Recognition of an Aeromonas antitoxin by a helical minibinder

The surface covered by the binder is a mostly helical face of an Aeromonas protein containing an antitoxin Xre/MbcA/ParS toxin-binding domain. Aliphatic side chains and a tyrosine form its middle, with charged residues and loops at the margins. Every structure and binding outcome described here is a prediction, unsupported by any affinity measurement.

Target sequence: MGAHLWIVAGVAPGIIHRLAELMNTDSGLICRLAGISRSTVARKLRIEAPLSISQGTRVYGVVQALDAVLSLHEHDTTRAISWLSRPAWGLGGIAPAEVLTTQMGVLAVVDLVGRIRHGVCV

Starting binder, 70 residues: QTPKEKEMARLQRLIILHEIRVELNAARIKLIRESGSGDEAGIQRHKRKIAASLAGIKRLKAAYERVKNA

Computed backbone of the complex, before any changes:
């Protein structure tokens, strides 16, 4: 059942917990990646309110980055999460996990993954 | 995690991406309509993106069930 009907409902806050389960991690990490406080997610779940437009946009970007990073690490969730947490030379020494709250940061991480995967081609 | 479980998780993440994309495009149509700009071409672009994502979700859910039942 689509609790978030595409016309009126908005992005369901439960998506945070679904992503945590898919990544075999706690929802706190997903919250941190998307820049949404745990208390906000908990409240919106309780009152059955959708994420805001900006929150939904940030979750979309987080999933884009997670798919790229998982592909790089052969879908090993532990390695993907570890990679996100380490400072990256290609990001000027900033950890990828710190930049996923902006669209530019998401694109930078996806681009970095692409460069690593095809390093011999660039 | 088994290859089957990895593929099911990948398909679920892709479905989530498309679900979010539908919602974001719907919100942008609402903003255009509330602005009074009359940007009908913009509304049609967002509608086409929604239709494409809905078709993608249908295909991805069918693929998920195929993998689940394999």
């Amino acid at each position: 059942m689509g609790a978030h009907l595409w016309i009126v409902a908005g992005v369901a806050p439960g998506i945070i917990h679904r992503l945590a389960e898919l990544m075999n991690t706690d929802s706190g990490l997903i919250c941190r990646l998307a820049g949404i406080s745990r208390s906000t997610v908990a409240r919106k779940l309780r009152i059955e309110a959708p994420l805001s437009i900006s929150q939904g946009t940030r979750v979309y970007g987080v999933v884009q980055a997670l798919d790229a990073v998982l592909s790089l690490h052969e879908h090993d969730t532990t390695r993907a999460i570890s990679w996100l947490s380490r400072p990256a030379w290609g990001l000027g020494g900033i950890a990828p996990a710190e930049v996923l709250t902006t669209q530019m940061g998401v694109l930078a991480v996806v681009d970095l993954v692409g460069r690593i995967r095809h390093g011999v081609c660039v | 995690q088994t290859p089957k479980e990895k593929e099911m998780a990948r398909l679920q993440r892709l479905i989530i991406l498309h679900e979010i994309r539908v919602e974001l495009n719907a919100a942008r149509i609402k903003l255009i309509r509330e602005s009074g700009s009359g940007d009908e071409a913009g509304i049609q672009r967002h509608k086409r993106k929604i239709a494409a994502s809905l078709a993608g979700i249908k295909r991805l859910k069918a693929a998920y069930e195929r993998v689940k039942n394999a």

The binder lays its first helix across this face, from the target's His75 at one end, past Tyr60, to Ile53 at the other. Each mutant is compared with the parent sequence, meaning the best design so far, and all mutations are in the binder.

The first mutant combines K6E, L14D and I20F. Lys6 hydrogen-bonds to the backbone of the target's Glu74 and rests against His75, Leu14 grazes its Asp67, and Ile20 sits among its Val11, Ile15 and Tyr60. The mutant is predicted to bind far worse, and cannot be placed reliably on the target. New negative charges near acidic target residues could be responsible, as could a ring crowding the hydrophobic middle.

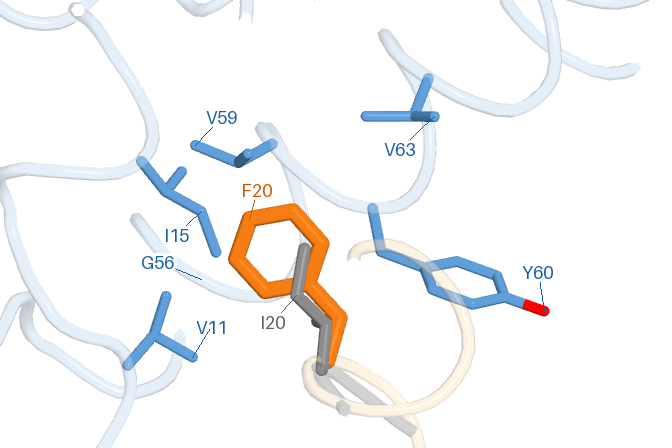
I20F laid onto the parent's pose near the target's Val11, Ile15 and Tyr60, with the old side chain gray, the new one orange and target residues blue. These views use one predicted model apiece and draw its polar contacts as dashes; some don't hold up in repeat predictions, and the text doesn't count them.

E19N, E23R and L54V come next. Glu19 forms a salt bridge with the target's Arg18, while Glu23 lies against its Gly10 and Val11, hydrogen-bonding to the Val11 backbone. Leu54, on the second helix, has no lasting contact with the target. The predicted effect is strongly negative, and the binding mode becomes uncertain. Losing the salt bridge while adding positive charge may contribute.

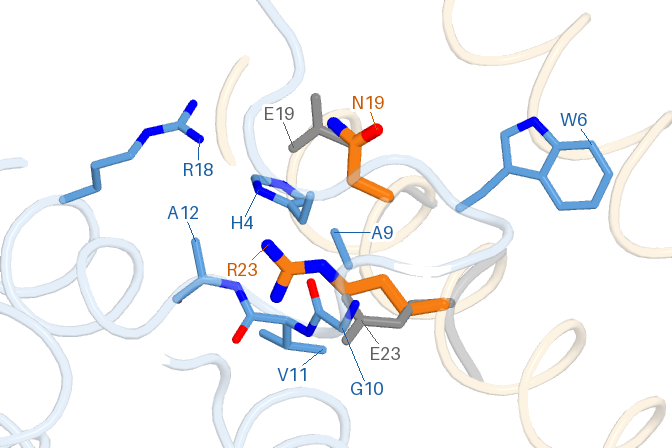
E23R and E19N laid onto the parent's pose, with the target's Gly10, Val11 and Arg18.

A9E, E19M and E23T replace the same two glutamates, partners of the target's Arg18 and Gly10–Val11 loop, along with an alanine that makes no regular contact. This mutant ranks much lower and yields no dependable complex. Methionine cannot form the salt bridge, although its share of the loss cannot be separated from the others.

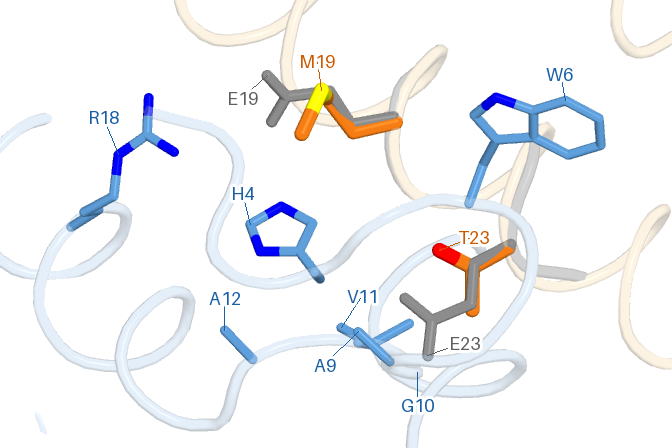
E23T and E19M laid onto the parent's pose, with the target's Gly10, Val11 and Arg18.

L24W changes a single leucine that lies against the target's Thr57 and Tyr60. It underperforms in silico, with no well-defined position on the target. The rigid indole is probably too large for the space that leucine occupies.

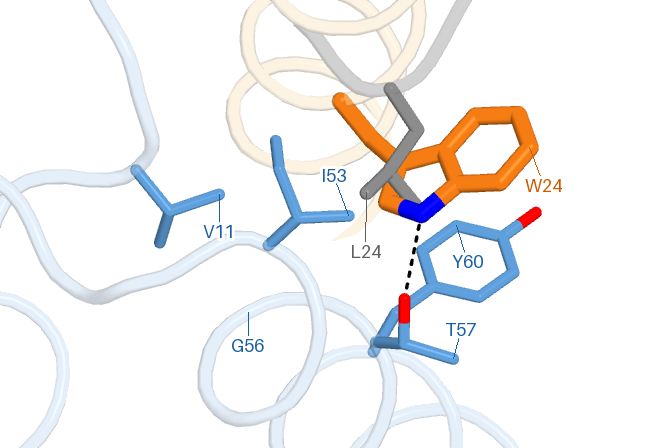
L24W with the target's Val11, Ile53, Thr57 and Tyr60.

In the mutant with I16E, I20S and E23L, the residues replaced are Ile16, which touches the target's Ile15 and Arg18, Ile20 in the hydrophobic middle, and Glu23 at the loop. It comes out far behind in the prediction, and its placement is unresolved. Making both isoleucines polar plausibly removes much of the nonpolar surface that holds the helix down.

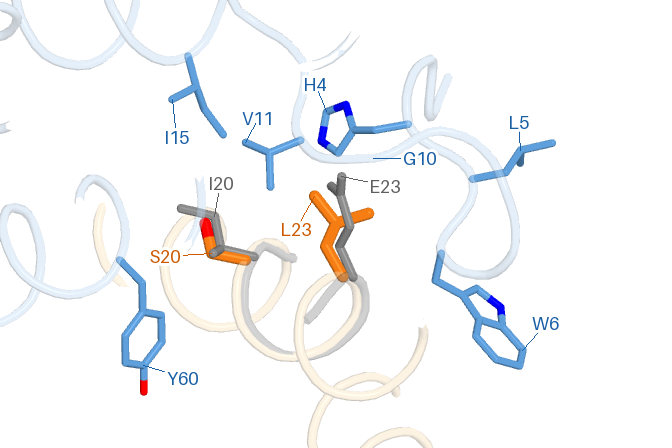
I20S and E23L laid onto the parent's pose, with the target's Val11, Ile15 and Tyr60.

A27G removes the methyl group with which Ala27 meets the target's Ile53. The mutant is predicted to bind far better and becomes the parent sequence. Gly27 only brushes Ile53, while the binder's Arg13 gains contact with the target's Leu22. The helix may settle a little differently, but these contacts do not explain so large a gain, especially as glycine usually destabilizes a helix.

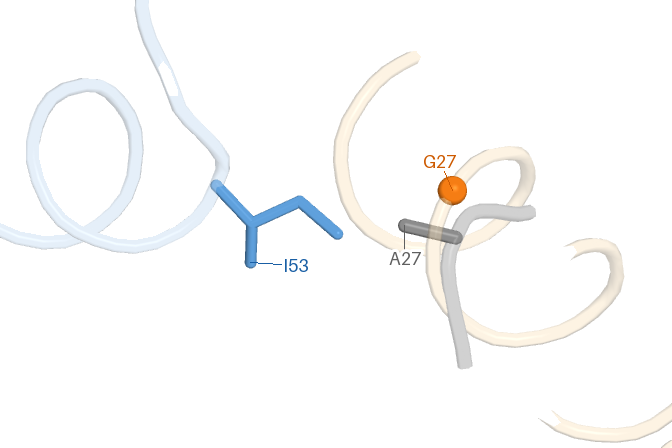
A27G with the target's Ile53.

I16M puts a flexible side chain in place of the isoleucine touching the target's Ile15 and Arg18. The predicted ranking is essentially unchanged, so the parent stays. Met16 keeps both contacts and reaches the target's Leu19. Elsewhere, the binder's Arg13 pairs with the target's Asp67, and its Leu24 loses the target's Thr57. Methionine appears to be an adequate substitute here.

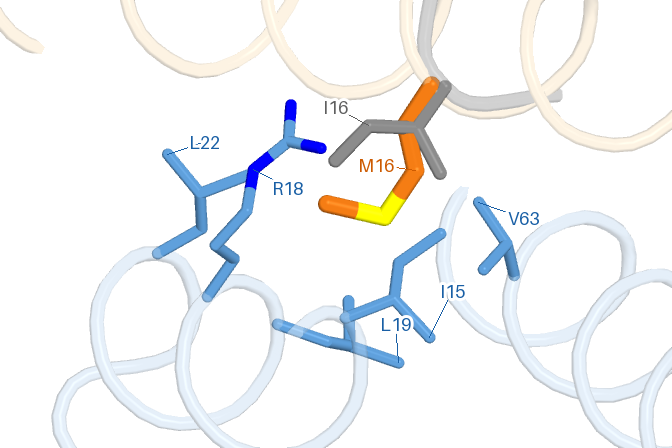
I16M with the target's Ile15, Arg18 and Leu19.

K6Y, I20F and E23N alter widely spaced sites. In the current parent, Lys6 meets the target's Glu74 and His75, Ile20 nestles among its Val11, Ile15, Val59 and Tyr60, and Glu23 hydrogen-bonds to its Gly10 backbone. The predicted effect is again strongly negative, with no trustworthy arrangement of the two chains. Both mutants containing Phe20 fare badly, which is consistent with crowding, but both also lose Lys6.

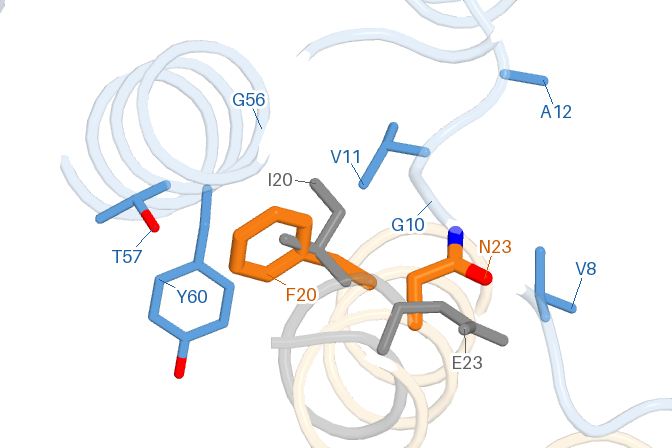
I20F and E23N with the target's Gly10, Val11 and Tyr60.

Another mutant carries R21I, E23R and L24Y. Arg21 leans on the target's Tyr60, Glu23 lies at its loop, and Leu24 now contacts its Val11, Ile53, Gly56, Thr57 and Tyr60. The combination ranks far lower, and the binder shifts. Ile21 touches the target's Tyr60 and Val63, Arg23 moves to its Trp6, and Tyr24 hydrogen-bonds to its Thr57 while keeping Tyr60. The binder gains contacts around the target's His75 and Thr77, but its Gln12, Ile16 and Leu17 lose the target's Leu22, Ile15 and Tyr60, respectively. The bulkier residues at 23 and 24 may push the helix out of its seat.

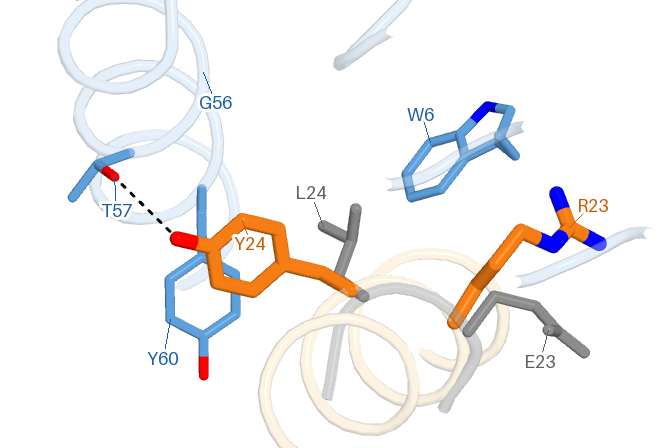
L24Y and E23R with the target's Trp6, Thr57 and Tyr60, the old binder laid onto the new pose.

L14M affects a leucine at the rim that just reaches the target's Asp67. The mutant is predicted to bind worse. Met14 makes no persistent target contact. The binder's Arg13 exchanges the target's Leu22 for polar bonds with Asp67 and His75, its Glu23 hydrogen bond moves from the target's Gly10 to Val11, and its Leu31 loses the target's Ile53. The effect seems indirect, and no single contact accounts for it.

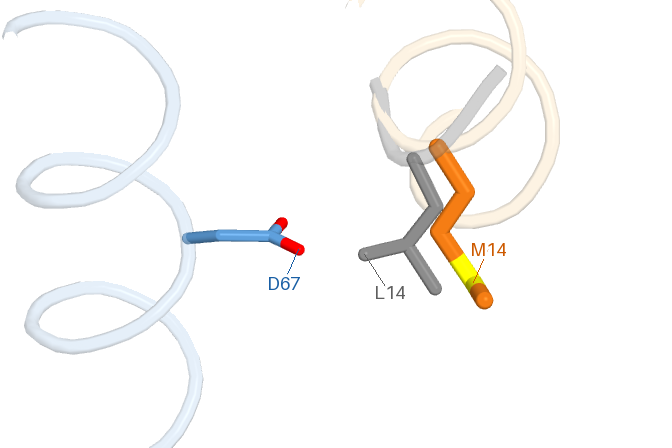
L14M with the target's Asp67.

A9R, R13K and I16P are introduced together. Ala9 skims the target's Leu22, Arg13 lies against its Leu22 and Leu70, and Ile16 against its Ile15 and Arg18. The mutant underperforms severely in silico, and no convincing complex emerges. Proline is a natural suspect, since it lacks the amide hydrogen needed in mid-helix, but it is not tested alone.

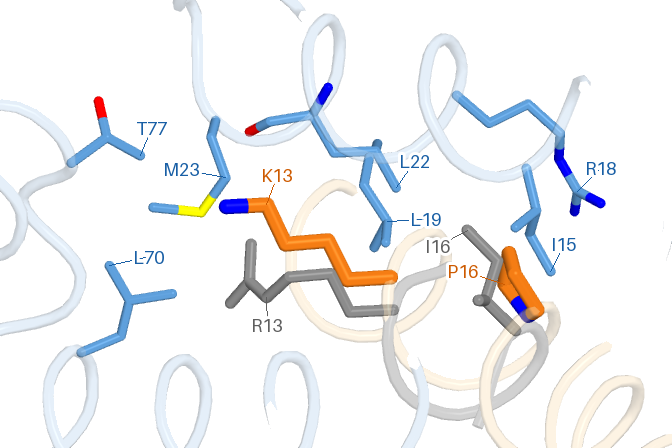
R13K and I16P laid onto the parent's pose, with the target's Ile15, Arg18, Leu22 and Leu70.

E23G deletes the side chain that lies against the target's Gly10 and Val11 and hydrogen-bonds to the Gly10 backbone. It comes out ahead in the prediction, and the new parent sequence carries both Gly23 and Gly27. Gly23 makes only light contact with the target's Ala9, Gly10 and Val11. The binder's Arg13 trades the target's Leu22 for a salt bridge with Asp67, its Arg28 reaches the target's Ile53, and its Ile16 loses the target's Ile15. Room beside the loop may be worth more than the hydrogen bond.

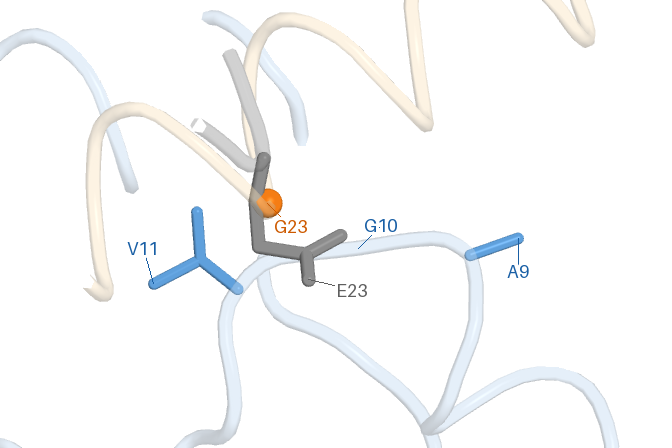
E23G with the target's Ala9, Gly10 and Val11.

L17T substitutes a small polar residue for the leucine touching the target's Tyr60 and Val63. The prediction scarcely moves, and the mutation is not kept. Thr17 retains only Tyr60, suggesting that the Val63 contact is dispensable.

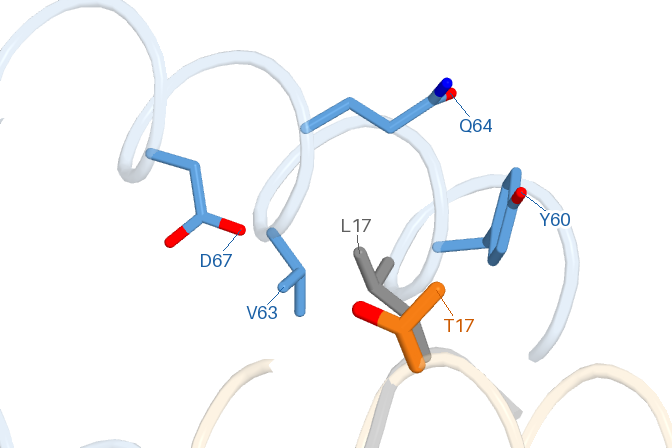
L17T with the target's Tyr60, Val63 and Asp67.

G23R places a long cationic side chain where glycine lightly meets the target's loop. The predicted effect is negative. Arg23 lies against the target's Val8, Gly10 and Val11, and hydrogen-bonds to the Gly10 backbone. The binder's Arg13 returns to the target's Leu22 and loses its salt bridge, while Ile16 regains the target's Ile15. This largely reverses the changes seen with E23G, supporting the inference that a long side chain at 23 seats the helix less favorably despite its extra contacts.

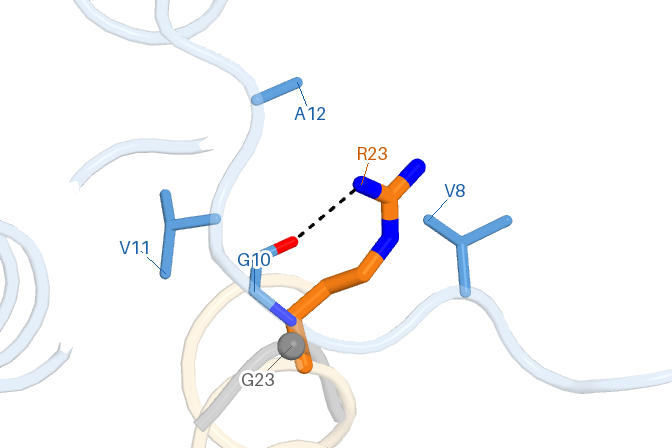
G23R with the target's Val8, Gly10 and Val11.

L24I moves the branch point of the side chain facing the target's Val11, Ile53, Gly56 and Thr57. The mutant ranks level with the parent, which is retained. Ile24 meets the same residues more loosely. Together with the tryptophan and tyrosine mutants, this suggests that modest size matters more here than exact shape.

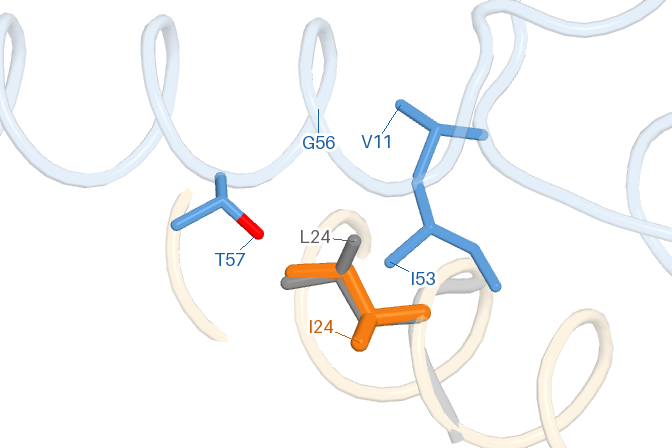
L24I with the target's Val11, Ile53, Gly56 and Thr57.

I16F introduces a ring where isoleucine now touches the target's Arg18. It comes out behind in the prediction. Phe16 spreads across the target's Ile15, Arg18, Leu19 and Leu22, and the binder's Arg13 moves from Leu19 to Leu22. The rigid ring may displace its neighbor in a way that flexible methionine avoids.

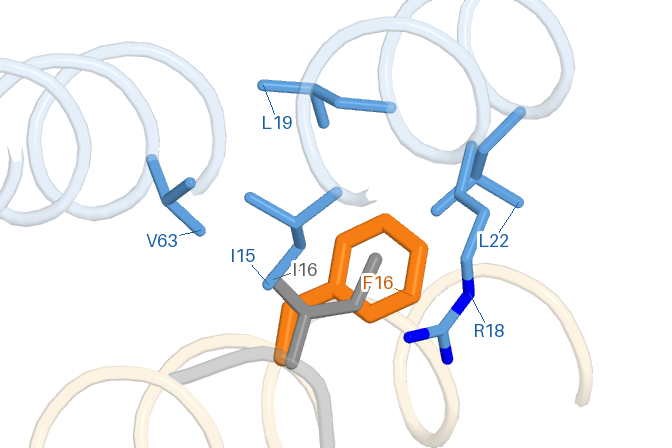
I16F with the target's Ile15, Arg18, Leu19 and Leu22.

L17K, G27Q and K30R form the next mutant. Leu17 rests on the target's Tyr60 and Val63, Gly27 grazes its Ala9 and Ile53, and Lys30 grazes its Ala9. The mutant outperforms the parent in silico, and all three mutations are kept. Lys17 preserves the leucine's contacts and adds a salt bridge to the target's Asp67. Gln27 touches the target's Gly10 and Ile53 and hydrogen-bonds to the backbones of Val11 and Leu51. Arg30 just brushes the target's Val8, and the binder's Leu31 loses the target's Ile53. The new polar bonds are plausible sources of the gain, though no mutation is isolated. Evidently position 27 need not be small, at least alongside Gly23.

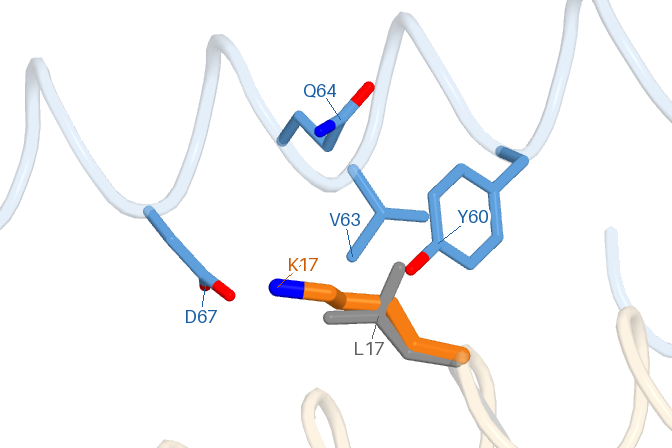
L17K with the target's Tyr60, Val63 and Asp67.

This mutant is the best design overall. It differs from the start by L17K, E23G, A27Q and K30R, and is predicted to bind far better, with a confidently modelled interface.

Final sequence: QTPKEKEMARLQRLIIKHEIRVGLNAQRIRLIRESGSGDEAGIQRHKRKIAASLAGIKRLKAAYERVKNA

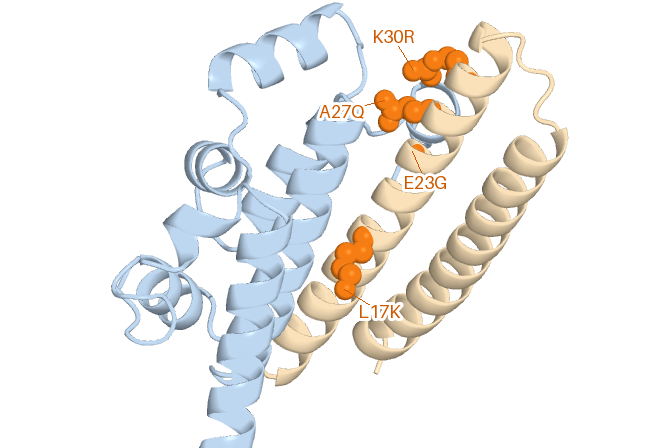
The whole final complex, with the target pale blue, the binder pale orange and side chains that differ from the start as orange spheres.

For this target, the predictions favor an unbroken helix with medium-sized nonpolar side chains along its middle. Ile20 sits among the target's Val11, Ile15, Val59 and Tyr60, flanked by isoleucine or methionine at binder position 16 and leucine or isoleucine at 24. Beside the target's Gly10–Val11 loop, glycine is preferred at binder position 23. At 27, glycine improves on alanine, and the best design has a glutamine that reaches the target's backbone.

Charged residues line the edges of the favored design. The binder's Arg13 and Lys17 pair with the target's Asp67, Glu19 with its Arg18, and Lys6 with its Glu74 backbone, although none is shown to be essential on its own. The binder's Arg10, Gln12, Arg21 and Arg28 cover the target's His75, Leu22, Tyr60 and Ile53, respectively. The predictions disfavor aromatic rings at binder positions 16 and 24, arginine at 23 and methionine at 14. On the weaker evidence of combined mutants, they also argue against proline at 16, phenylalanine or serine at 20, and the loss of Glu19.